# Fitting a minibinder to the edge of Hfq

An exposed β-strand poses a mixed chemical problem. Its backbone amides and carbonyls need precisely placed hydrogen-bond partners, while the side chains around it offer greasy and charged surfaces close together. The target here, the RNA chaperone Hfq from Paenibacillus, presented such an edge to an 85-residue minibinder, with a helix and lysine- and arginine-bearing loops nearby.

Target sequence: MVRIKVQEHFLNQLVSEKMMVTLITKNGVRMQGTITCFDTYSILLQTDLKSNLINKAAISTIVPSKRVSLSNHNDRGNTTN

Starting binder: SIMRIRIEIYEEDAYEPAATVRAEAASRKEAFRLARQAARDWLANNDPDENSFLLLKEESEDEDELLAMGNLEHDDDAFLDALEQ

Structure prediction before any mutation:
């Protein structure tokens, strides 16, 4: 039981799974890429061949592009059809 | 088809949601709209800390899927416009 903010736990999962996400900023800019790392204030989003440092305060929503197994009680082999 | 969704709102340092809302949505756009509505309803009676957030999940018999994670306080118009792109 590590006391960790749930947001950081989820972000770690997205990083470890190399999940392609759509990141939407509060002013409506849509970006697609993978989250490669993050710290308290920022997320690094790798798009195509460019890394984008994005302030967490500027983020509205992060939308995974594929099925994301959230809680480790998932059934392996689940696919999006 | 109908999506069965679960909207979970988390406060800072929480291991479990502060609120959970279940609903049915006819589309992803509807699911996202309902998630924003759930956030606004929660904020009407609660003060978020700066790390509060929302998880939008789709429930299925195989496993839950994460549809989105979002900030509780943001501009709904910009968010919805971006999703329709």
């Amino acid at each position: 039981m590590v006391r960790i903010k749930v947001q950081e736990h989820f972000l770690n999962q997205l990083v470890s799974e190399k999940m392609m996400v759509t990141l939407i900023t509060k002013n409506g800019v849509r970006m697609q890429g993978t989250i490669t790392c993050f710290d308290t204030y920022s997320i690094l989003l790798q798009t195509d061949l460019k890394s984008n440092l994005i302030n967490k305060a500027a983020i509205s929503t992060i939308v995974p592009s594929k099925r994301v197994s959230l809680s480790n009680h998932n059934d392996r082999g689940n696919t999006t059809n | 088809s109908i999506m069965r969704i679960r909207i979970e709102i988390y406060e800072e340092d929480a291991y479990e949601p502060a609120a959970t809302v279940r609903a049915e949505a006819a589309s992803r756009k509807e699911a996202f709209r309902l998630a924003r509505q759930a956030a606004r309803d929660w904020l009407a009676n609660n003060d978020p800390d700066e790390n509060s957030f929302l998880l939008l999940k789709e429930e299925s018999e195989d496993e839950d899927e994460l549809l989105a994670m979002g900030n509780l306080e943001h501009d709904d118009d910009a968010f919805l416009d971006a999703l329709e792109q």

All structures were computed, as was every verdict on whether a mutation strengthened, weakened or maintained binding; nothing was measured. Each mutant was built on the running best and compared with it. Target residues are labelled Hfq below, and all others belong to the binder.

## 1. p.Tyr10Lys

The mutant p.Tyr10Lys ranked about level with the starting design. In the binder's first strand, lysine rested against Hfq Val6 as tyrosine had, suggesting that its hydrocarbon stem could stand in for the ring. The starting design remained the running best.

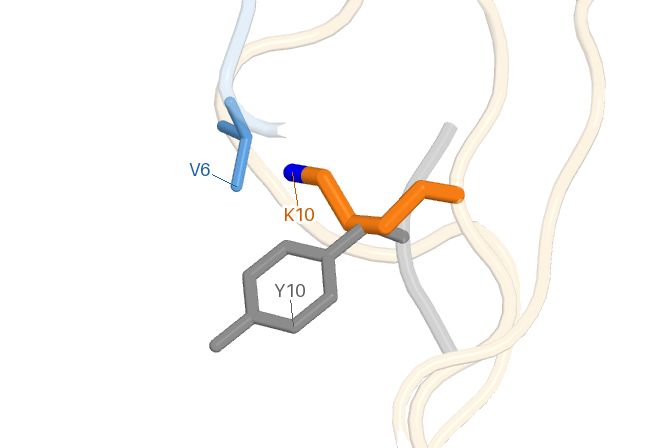
The p.Tyr10Lys site beside Hfq Val6, with the old side chain gray, the new one orange and target residues blue. Each close-up shows one of several predicted models, with close polar atoms joined by dashes; some don't hold up in repeat predictions, and the text doesn't count them.

## 2. p.Glu63Ala + p.Ala68Ile

Together, p.Glu63Ala + p.Ala68Ile left the ranking essentially unchanged and were not kept. Loop position 63 only grazed the target with either residue. In the fourth strand, isoleucine settled against Hfq Thr61 and Val63, which alanine had merely brushed. However, Phe32 lost its contact with Hfq Val63, so one nonpolar contact may simply have replaced another.

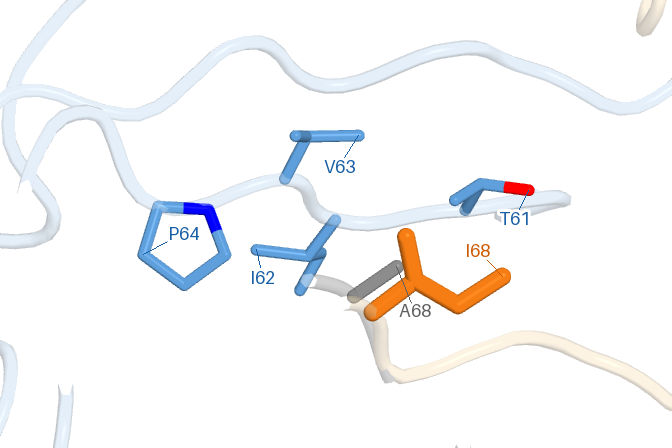
The p.Ala68Ile site with Hfq Thr61, Ile62, Val63 and Pro64.

## 3. p.Gln85Asn

With p.Gln85Asn, the ranking held steady. The C-terminal glutamine had lain against Hfq Arg30, whereas the shorter asparagine hydrogen-bonded to it through the backbone. The exchange brought no evident advantage and was dropped.

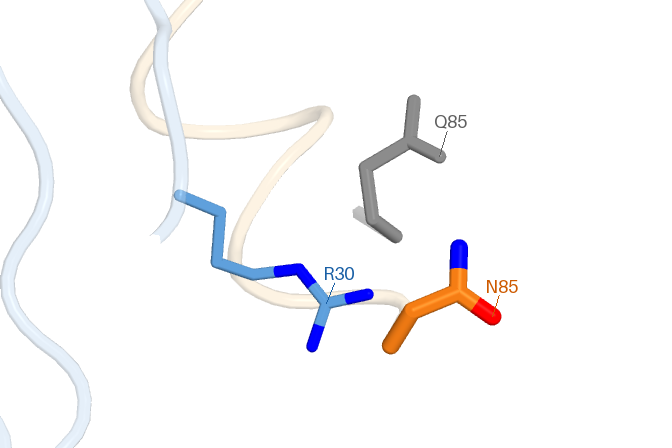
The p.Gln85Asn site with Hfq Arg30.

## 4. p.Asp13Leu

The mutant p.Asp13Leu ranked much like the running best and was set aside. Aspartate in this loop had formed a salt bridge with Hfq Arg3, while leucine found no lasting partner. The bridge was apparently dispensable, as ion pairs competing with water often are.

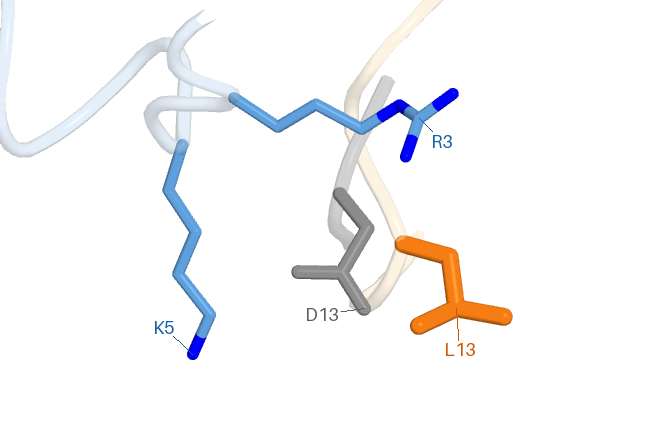
The p.Asp13Leu site with Hfq Arg3 and Lys5.

## 5. p.Leu66Val + p.Phe79Tyr

The pair p.Leu66Val + p.Phe79Tyr ranked higher and became the running best. In the fourth strand, valine retained leucine's contacts with Hfq Phe10 and Leu70, and exchanged packing against Hfq Val68 for a backbone hydrogen bond. In the second helix, position 79 shifted from Hfq Thr61 to Hfq Ile24, while Lys57 and Ala82 lost their contacts. Valine's β-branched shape favors strands and may have helped the backbones pair, but neither mutation was tested alone.

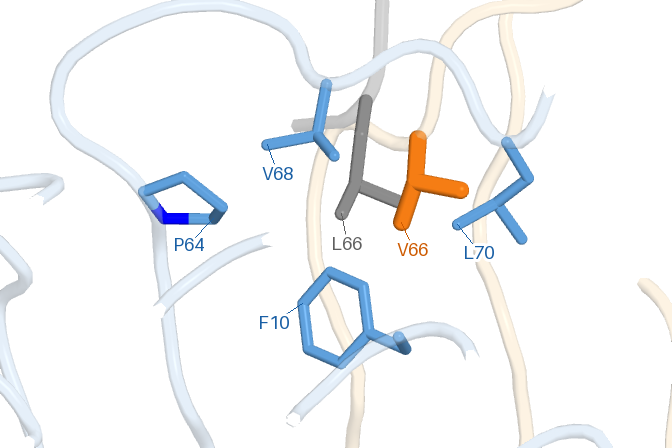
The p.Leu66Val site with Hfq Phe10, Pro64, Val68 and Leu70.

## 6. p.Tyr15Leu

No appreciable change in rank followed p.Tyr15Leu, and tyrosine stayed. Both side chains lay against Hfq Arg3, so this loop position did not seem to need a ring. Elsewhere, His74 gained a hydrogen bond to Hfq Ser60 and Tyr79 reached Hfq Thr61, without net benefit.

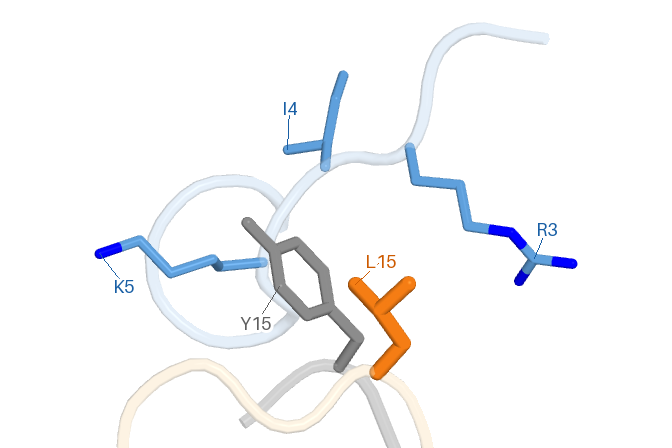
The p.Tyr15Leu site with Hfq Arg3, Ile4 and Lys5.

## 7. p.Ala14Lys + p.Leu67Gln

The mutant p.Ala14Lys + p.Leu67Gln ranked far lower and was discarded. Loop position 14 remained at the fringe of the interface, while Gln67 in the fourth strand met Hfq Arg67, where leucine had skimmed Hfq Val63 and Pro64. Contacts shifted elsewhere too: Phe32 left Hfq Val63, and Glu63 lost a hydrogen bond to Hfq Ser69.

Lysine may have been unwelcome near the target's basic N-terminus, or losing leucine may have unsettled the strand. The contacts alone did not account for so large a fall.

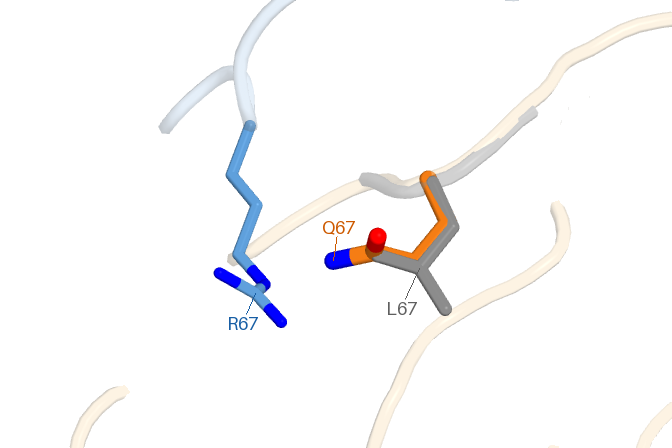
The p.Leu67Gln site with Hfq Arg67.

## 8. p.Glu50Asp + p.Glu58Asp

Rank stayed about the same with p.Glu50Asp + p.Glu58Asp, which were not retained. Loop position 50 had no stable target contact either way, and shortening position 58 in the third strand removed only a glancing approach to Hfq Arg67. Both mutations preserved the negative charge.

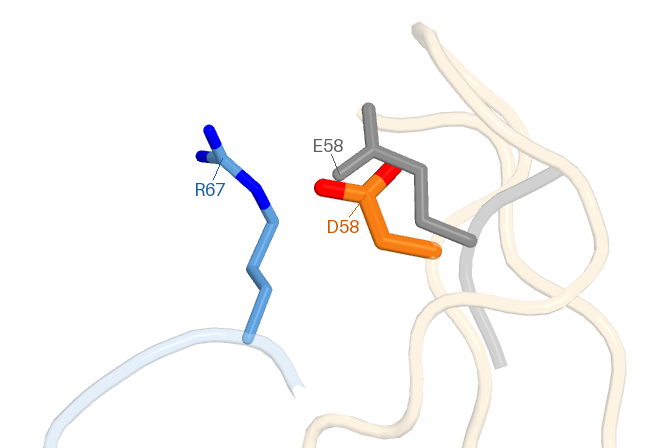
The p.Glu58Asp site with Hfq Arg67.

## 9. p.Ala68Trp

The mutant p.Ala68Trp ranked lower and was rejected. Tryptophan pressed against Hfq Thr61 and Val63, which alanine had hardly reached, and Met69 and Tyr79 also gained contacts. Added contact therefore did not explain the result. Since isoleucine had been tolerated here in mutant 2, the much larger indole may have strained the fit.

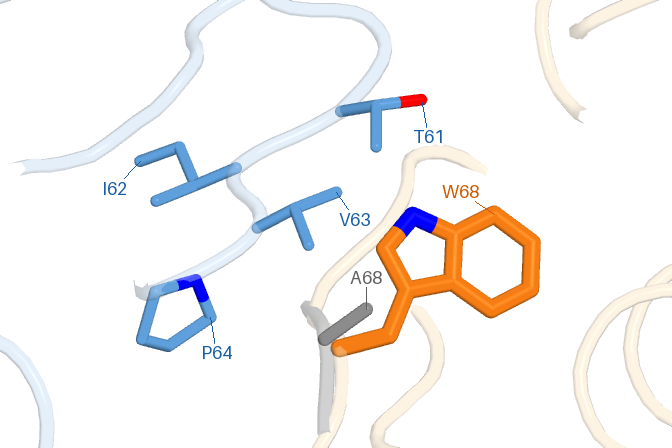
The p.Ala68Trp site with Hfq Thr61, Ile62, Val63 and Pro64.

## 10. p.Tyr15Phe

Introducing p.Tyr15Phe made little difference to the ranking, and it was not kept. Phenylalanine held the contact with Hfq Arg3 and added Hfq Ile4, while Ala82 replaced Tyr79 against Hfq Ile24. As with leucine, the tyrosine hydroxyl appeared unnecessary.

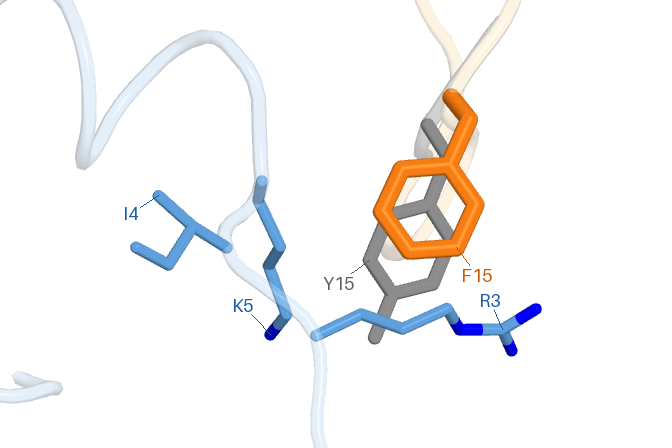
The p.Tyr15Phe site with Hfq Arg3, Ile4 and Lys5.

## 11. p.Tyr10Met + p.Val66Leu

Combining p.Tyr10Met + p.Val66Leu gave a lower rank, so the running best stood. Methionine still touched Hfq Val6. Leucine kept the backbone bond to Hfq Val68, but it and Met69 both lost Hfq Phe10, which Leu55 now touched instead. This rearrangement fitted a preference for valine at 66, although methionine could have contributed. The backbone bond evidently did not require valine.

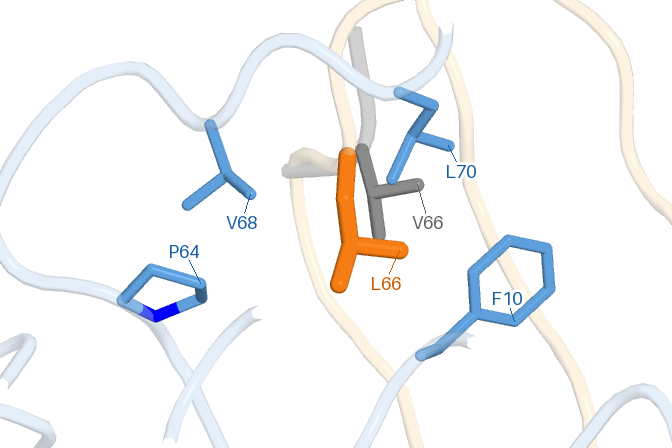
The p.Val66Leu site with Hfq Phe10, Pro64, Val68 and Leu70.

## 12. p.Tyr10Glu

On its own, p.Tyr10Glu ranked lower and was dropped. Glutamate gave up tyrosine's contact with Hfq Val6 for a salt bridge with Hfq Arg3, and Asp13 lost a bridge to Hfq Lys5. Lysine had kept both the valine contact and the rank, so covering this nonpolar spot was probably worth more than the new ion pair.

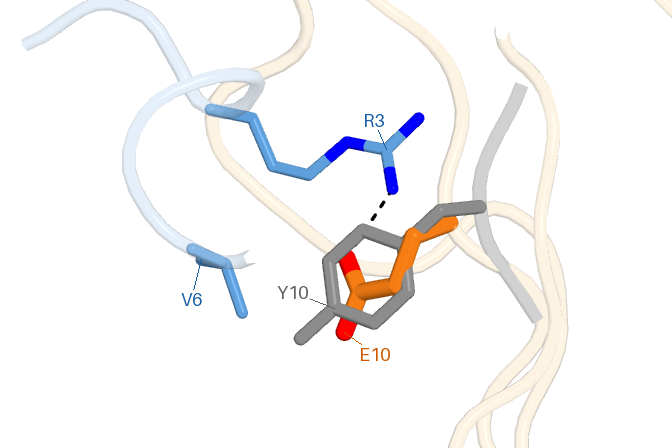
The p.Tyr10Glu site with Hfq Arg3 and Val6.

## 13. p.Glu63Gln + p.Met69Thr

The mutant p.Glu63Gln + p.Met69Thr ranked below the running best and was not kept. Glutamine preserved the hydrogen bond to Hfq Ser69. In the fourth strand, threonine maintained methionine's backbone bond to Hfq Ile62 and its contact with Hfq Phe10, but no longer reached Hfq Gln7. A small polar residue may have underfilled this space, though the lost charge at 63 could also have mattered.

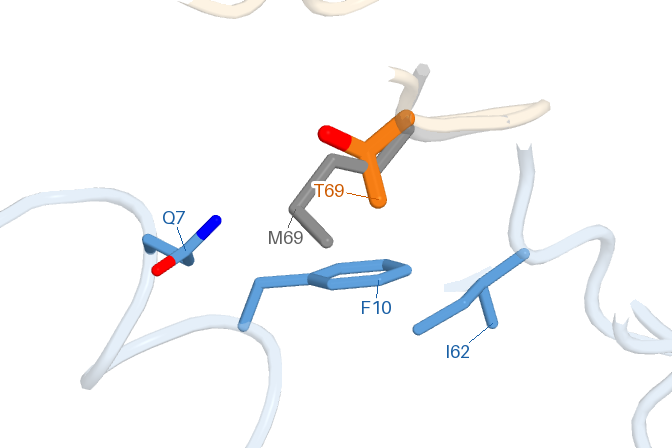
The p.Met69Thr site with Hfq Gln7, Phe10 and Ile62.

## 14. p.Phe53Gln + p.Val66Tyr

A lower rank also ruled out p.Phe53Gln + p.Val66Tyr. In the third strand, phenylalanine had covered Hfq Val6 and Gln7, whereas glutamine only brushed the latter. Tyr66 kept Hfq Leu70 and the backbone bond to Hfq Val68 but lost Hfq Phe10. Both mutations reduced contact with the target's helix, and either could have been responsible.

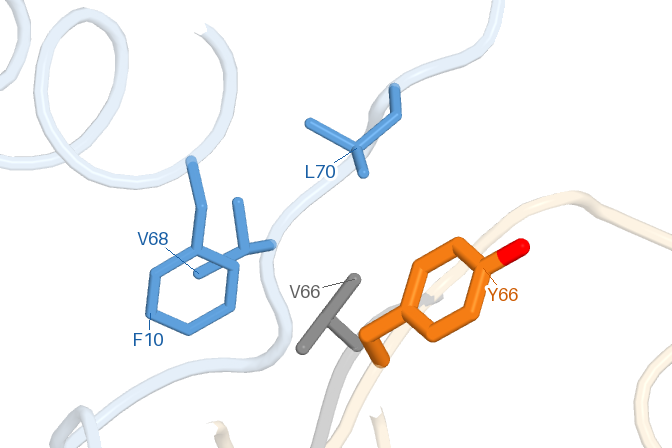
The p.Val66Tyr site with Hfq Phe10, Val68 and Leu70.

## 15. p.Glu12Pro

The mutant p.Glu12Pro ranked higher and was adopted as the running best. Glu12 had paired with Hfq Lys5 in the starting design but by now had no persistent target contact, and neither did proline. Nearby, Ala14 gained a backbone hydrogen bond with Hfq Val6, while Phe53 lost contact with that residue. Proline restricts backbone rotation, so it plausibly held the loop in a shape suited to pairing.

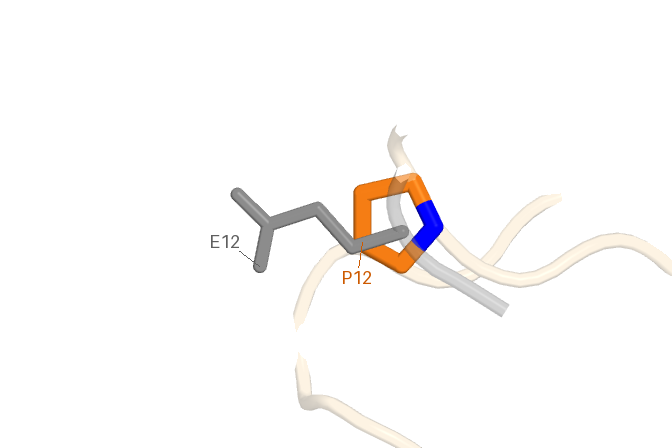
The p.Glu12Pro site, with no target residue near enough to be drawn.

## 16. p.Leu83Phe

The ranking scarcely moved with p.Leu83Phe, so leucine remained. From the second helix, both side chains rested on Hfq Ile24 and Val63. This patch seemed to accept either an aliphatic or an aromatic partner.

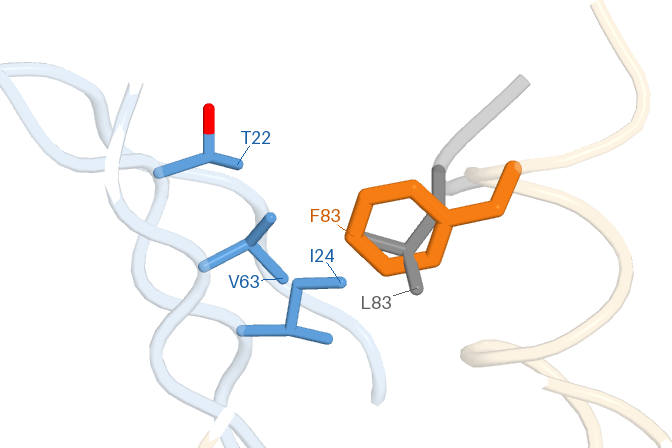
The p.Leu83Phe site with Hfq Thr22, Ile24 and Val63.

## 17. p.Met69Trp + p.Gly70Ala

With p.Met69Trp + p.Gly70Ala, the design ranked higher, and both mutations were carried forward. Tryptophan kept the backbone bond to Hfq Ile62 and the contact with Hfq Phe10, giving up Hfq Gln7 while spreading over Hfq Ile59, Thr61 and Ile62. Alanine, like glycine, only skimmed Hfq Ser60 and Thr61.

The indole may have filled the space between the target's helix and strand, while alanine may have stiffened the binder's strand. Their effects could not be separated. Neighboring side chains on a strand point opposite ways, which may explain why tryptophan fared differently at 68.

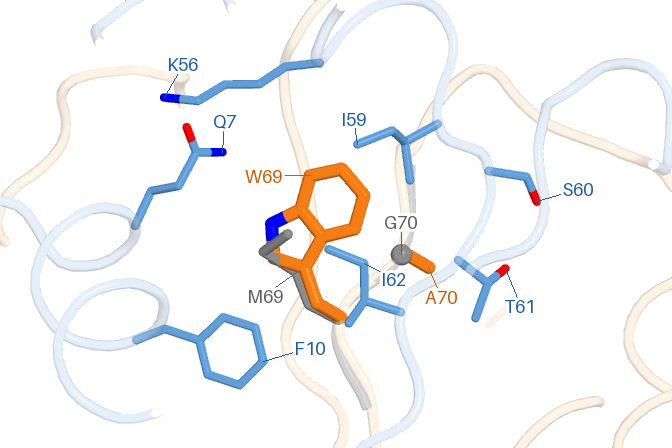
The p.Met69Trp + p.Gly70Ala sites with Hfq Gln7, Phe10, Lys56, Ile59, Ser60, Thr61 and Ile62.

## 18. p.Glu16Thr + p.Ala70Asn

The pair p.Glu16Thr + p.Ala70Asn ranked lower and was discarded. Threonine abolished a salt bridge from loop position 16 to Hfq Arg3, and asparagine touched Hfq Ser60 and Thr61 as faintly as alanine had. Asn71 and Phe53 gained contacts, while Phe32 left Hfq Val63. Either the lost bridge or asparagine's weak preference for strands could have caused the decline.

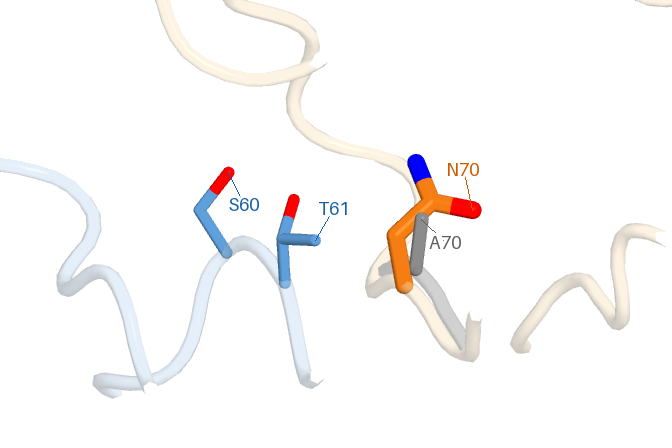
The p.Ala70Asn site with Hfq Ser60 and Thr61.

## 19. p.Glu50Asp + p.Asp81Glu

The mutant p.Glu50Asp + p.Asp81Glu ranked on a par with the running best and was not adopted. Neither loop position 50 nor helix position 81 held a target contact before or after these charge-preserving swaps. A new hydrogen bond from the Gln85 backbone to Hfq Arg30 brought no clear gain.

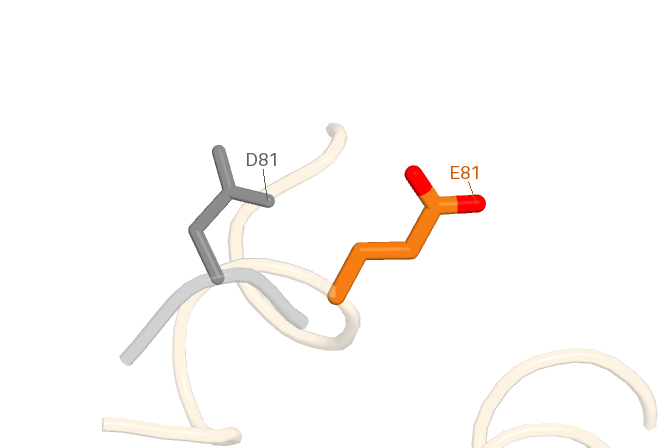
The p.Asp81Glu site, with the old binder overlaid on the new pose and no target residue near enough to be drawn.

## What the target wanted

The best design was mutant 17, carrying p.Glu12Pro + p.Leu66Val + p.Met69Trp + p.Gly70Ala + p.Phe79Tyr. It ranked far higher than the start, and its interface was predicted with confidence.

Final binder: SIMRIRIEIYEPDAYEPAATVRAEAASRKEAFRLARQAARDWLANNDPDENSFLLLKEESEDEDEVLAWANLEHDDDAYLDALEQ

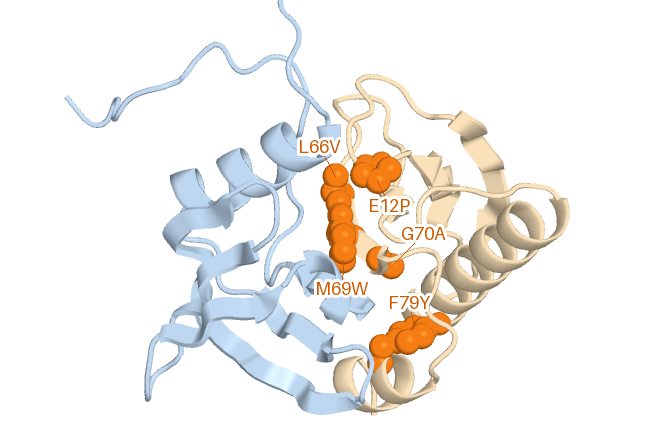
The whole final complex, with Hfq pale blue, the binder pale orange and side chains that differ from the start as orange spheres.

The predictions favored an interface built on the binder's fourth strand, with the backbones of Val66, Trp69 and Asn71 bonded to Hfq Val68, Ile62 and Ser60, respectively. They preferred a compact nonpolar residue at 66, against Hfq Phe10 and Leu70, and a large aromatic at 69 followed by alanine, although these preferences came from paired mutations. Tyr79 arrived with Val66 but held no steady target contact in the final model.

Around that strand, the predictions favored proline at 12, with the Ala14 backbone paired to Hfq Val6, and a side chain at 10 able to cover that valine. Phe53 lay against Hfq Gln7, and Phe32 and Leu83 against Hfq Val63. Positions 15 and 83 accepted either leucine or phenylalanine. Acidic residues at 13, 16 and 58 met the target's basic loops, though the one at 13 had been dispensable when tested.

The models argued against glutamate at 10, tryptophan at 68 and, most strongly, lysine at 14 combined with glutamine at 67. Less certainly, they discouraged larger residues at 66 and polar replacements at 53, 69 and 70. Throughout, an extra contact or salt bridge did not by itself mean better predicted binding.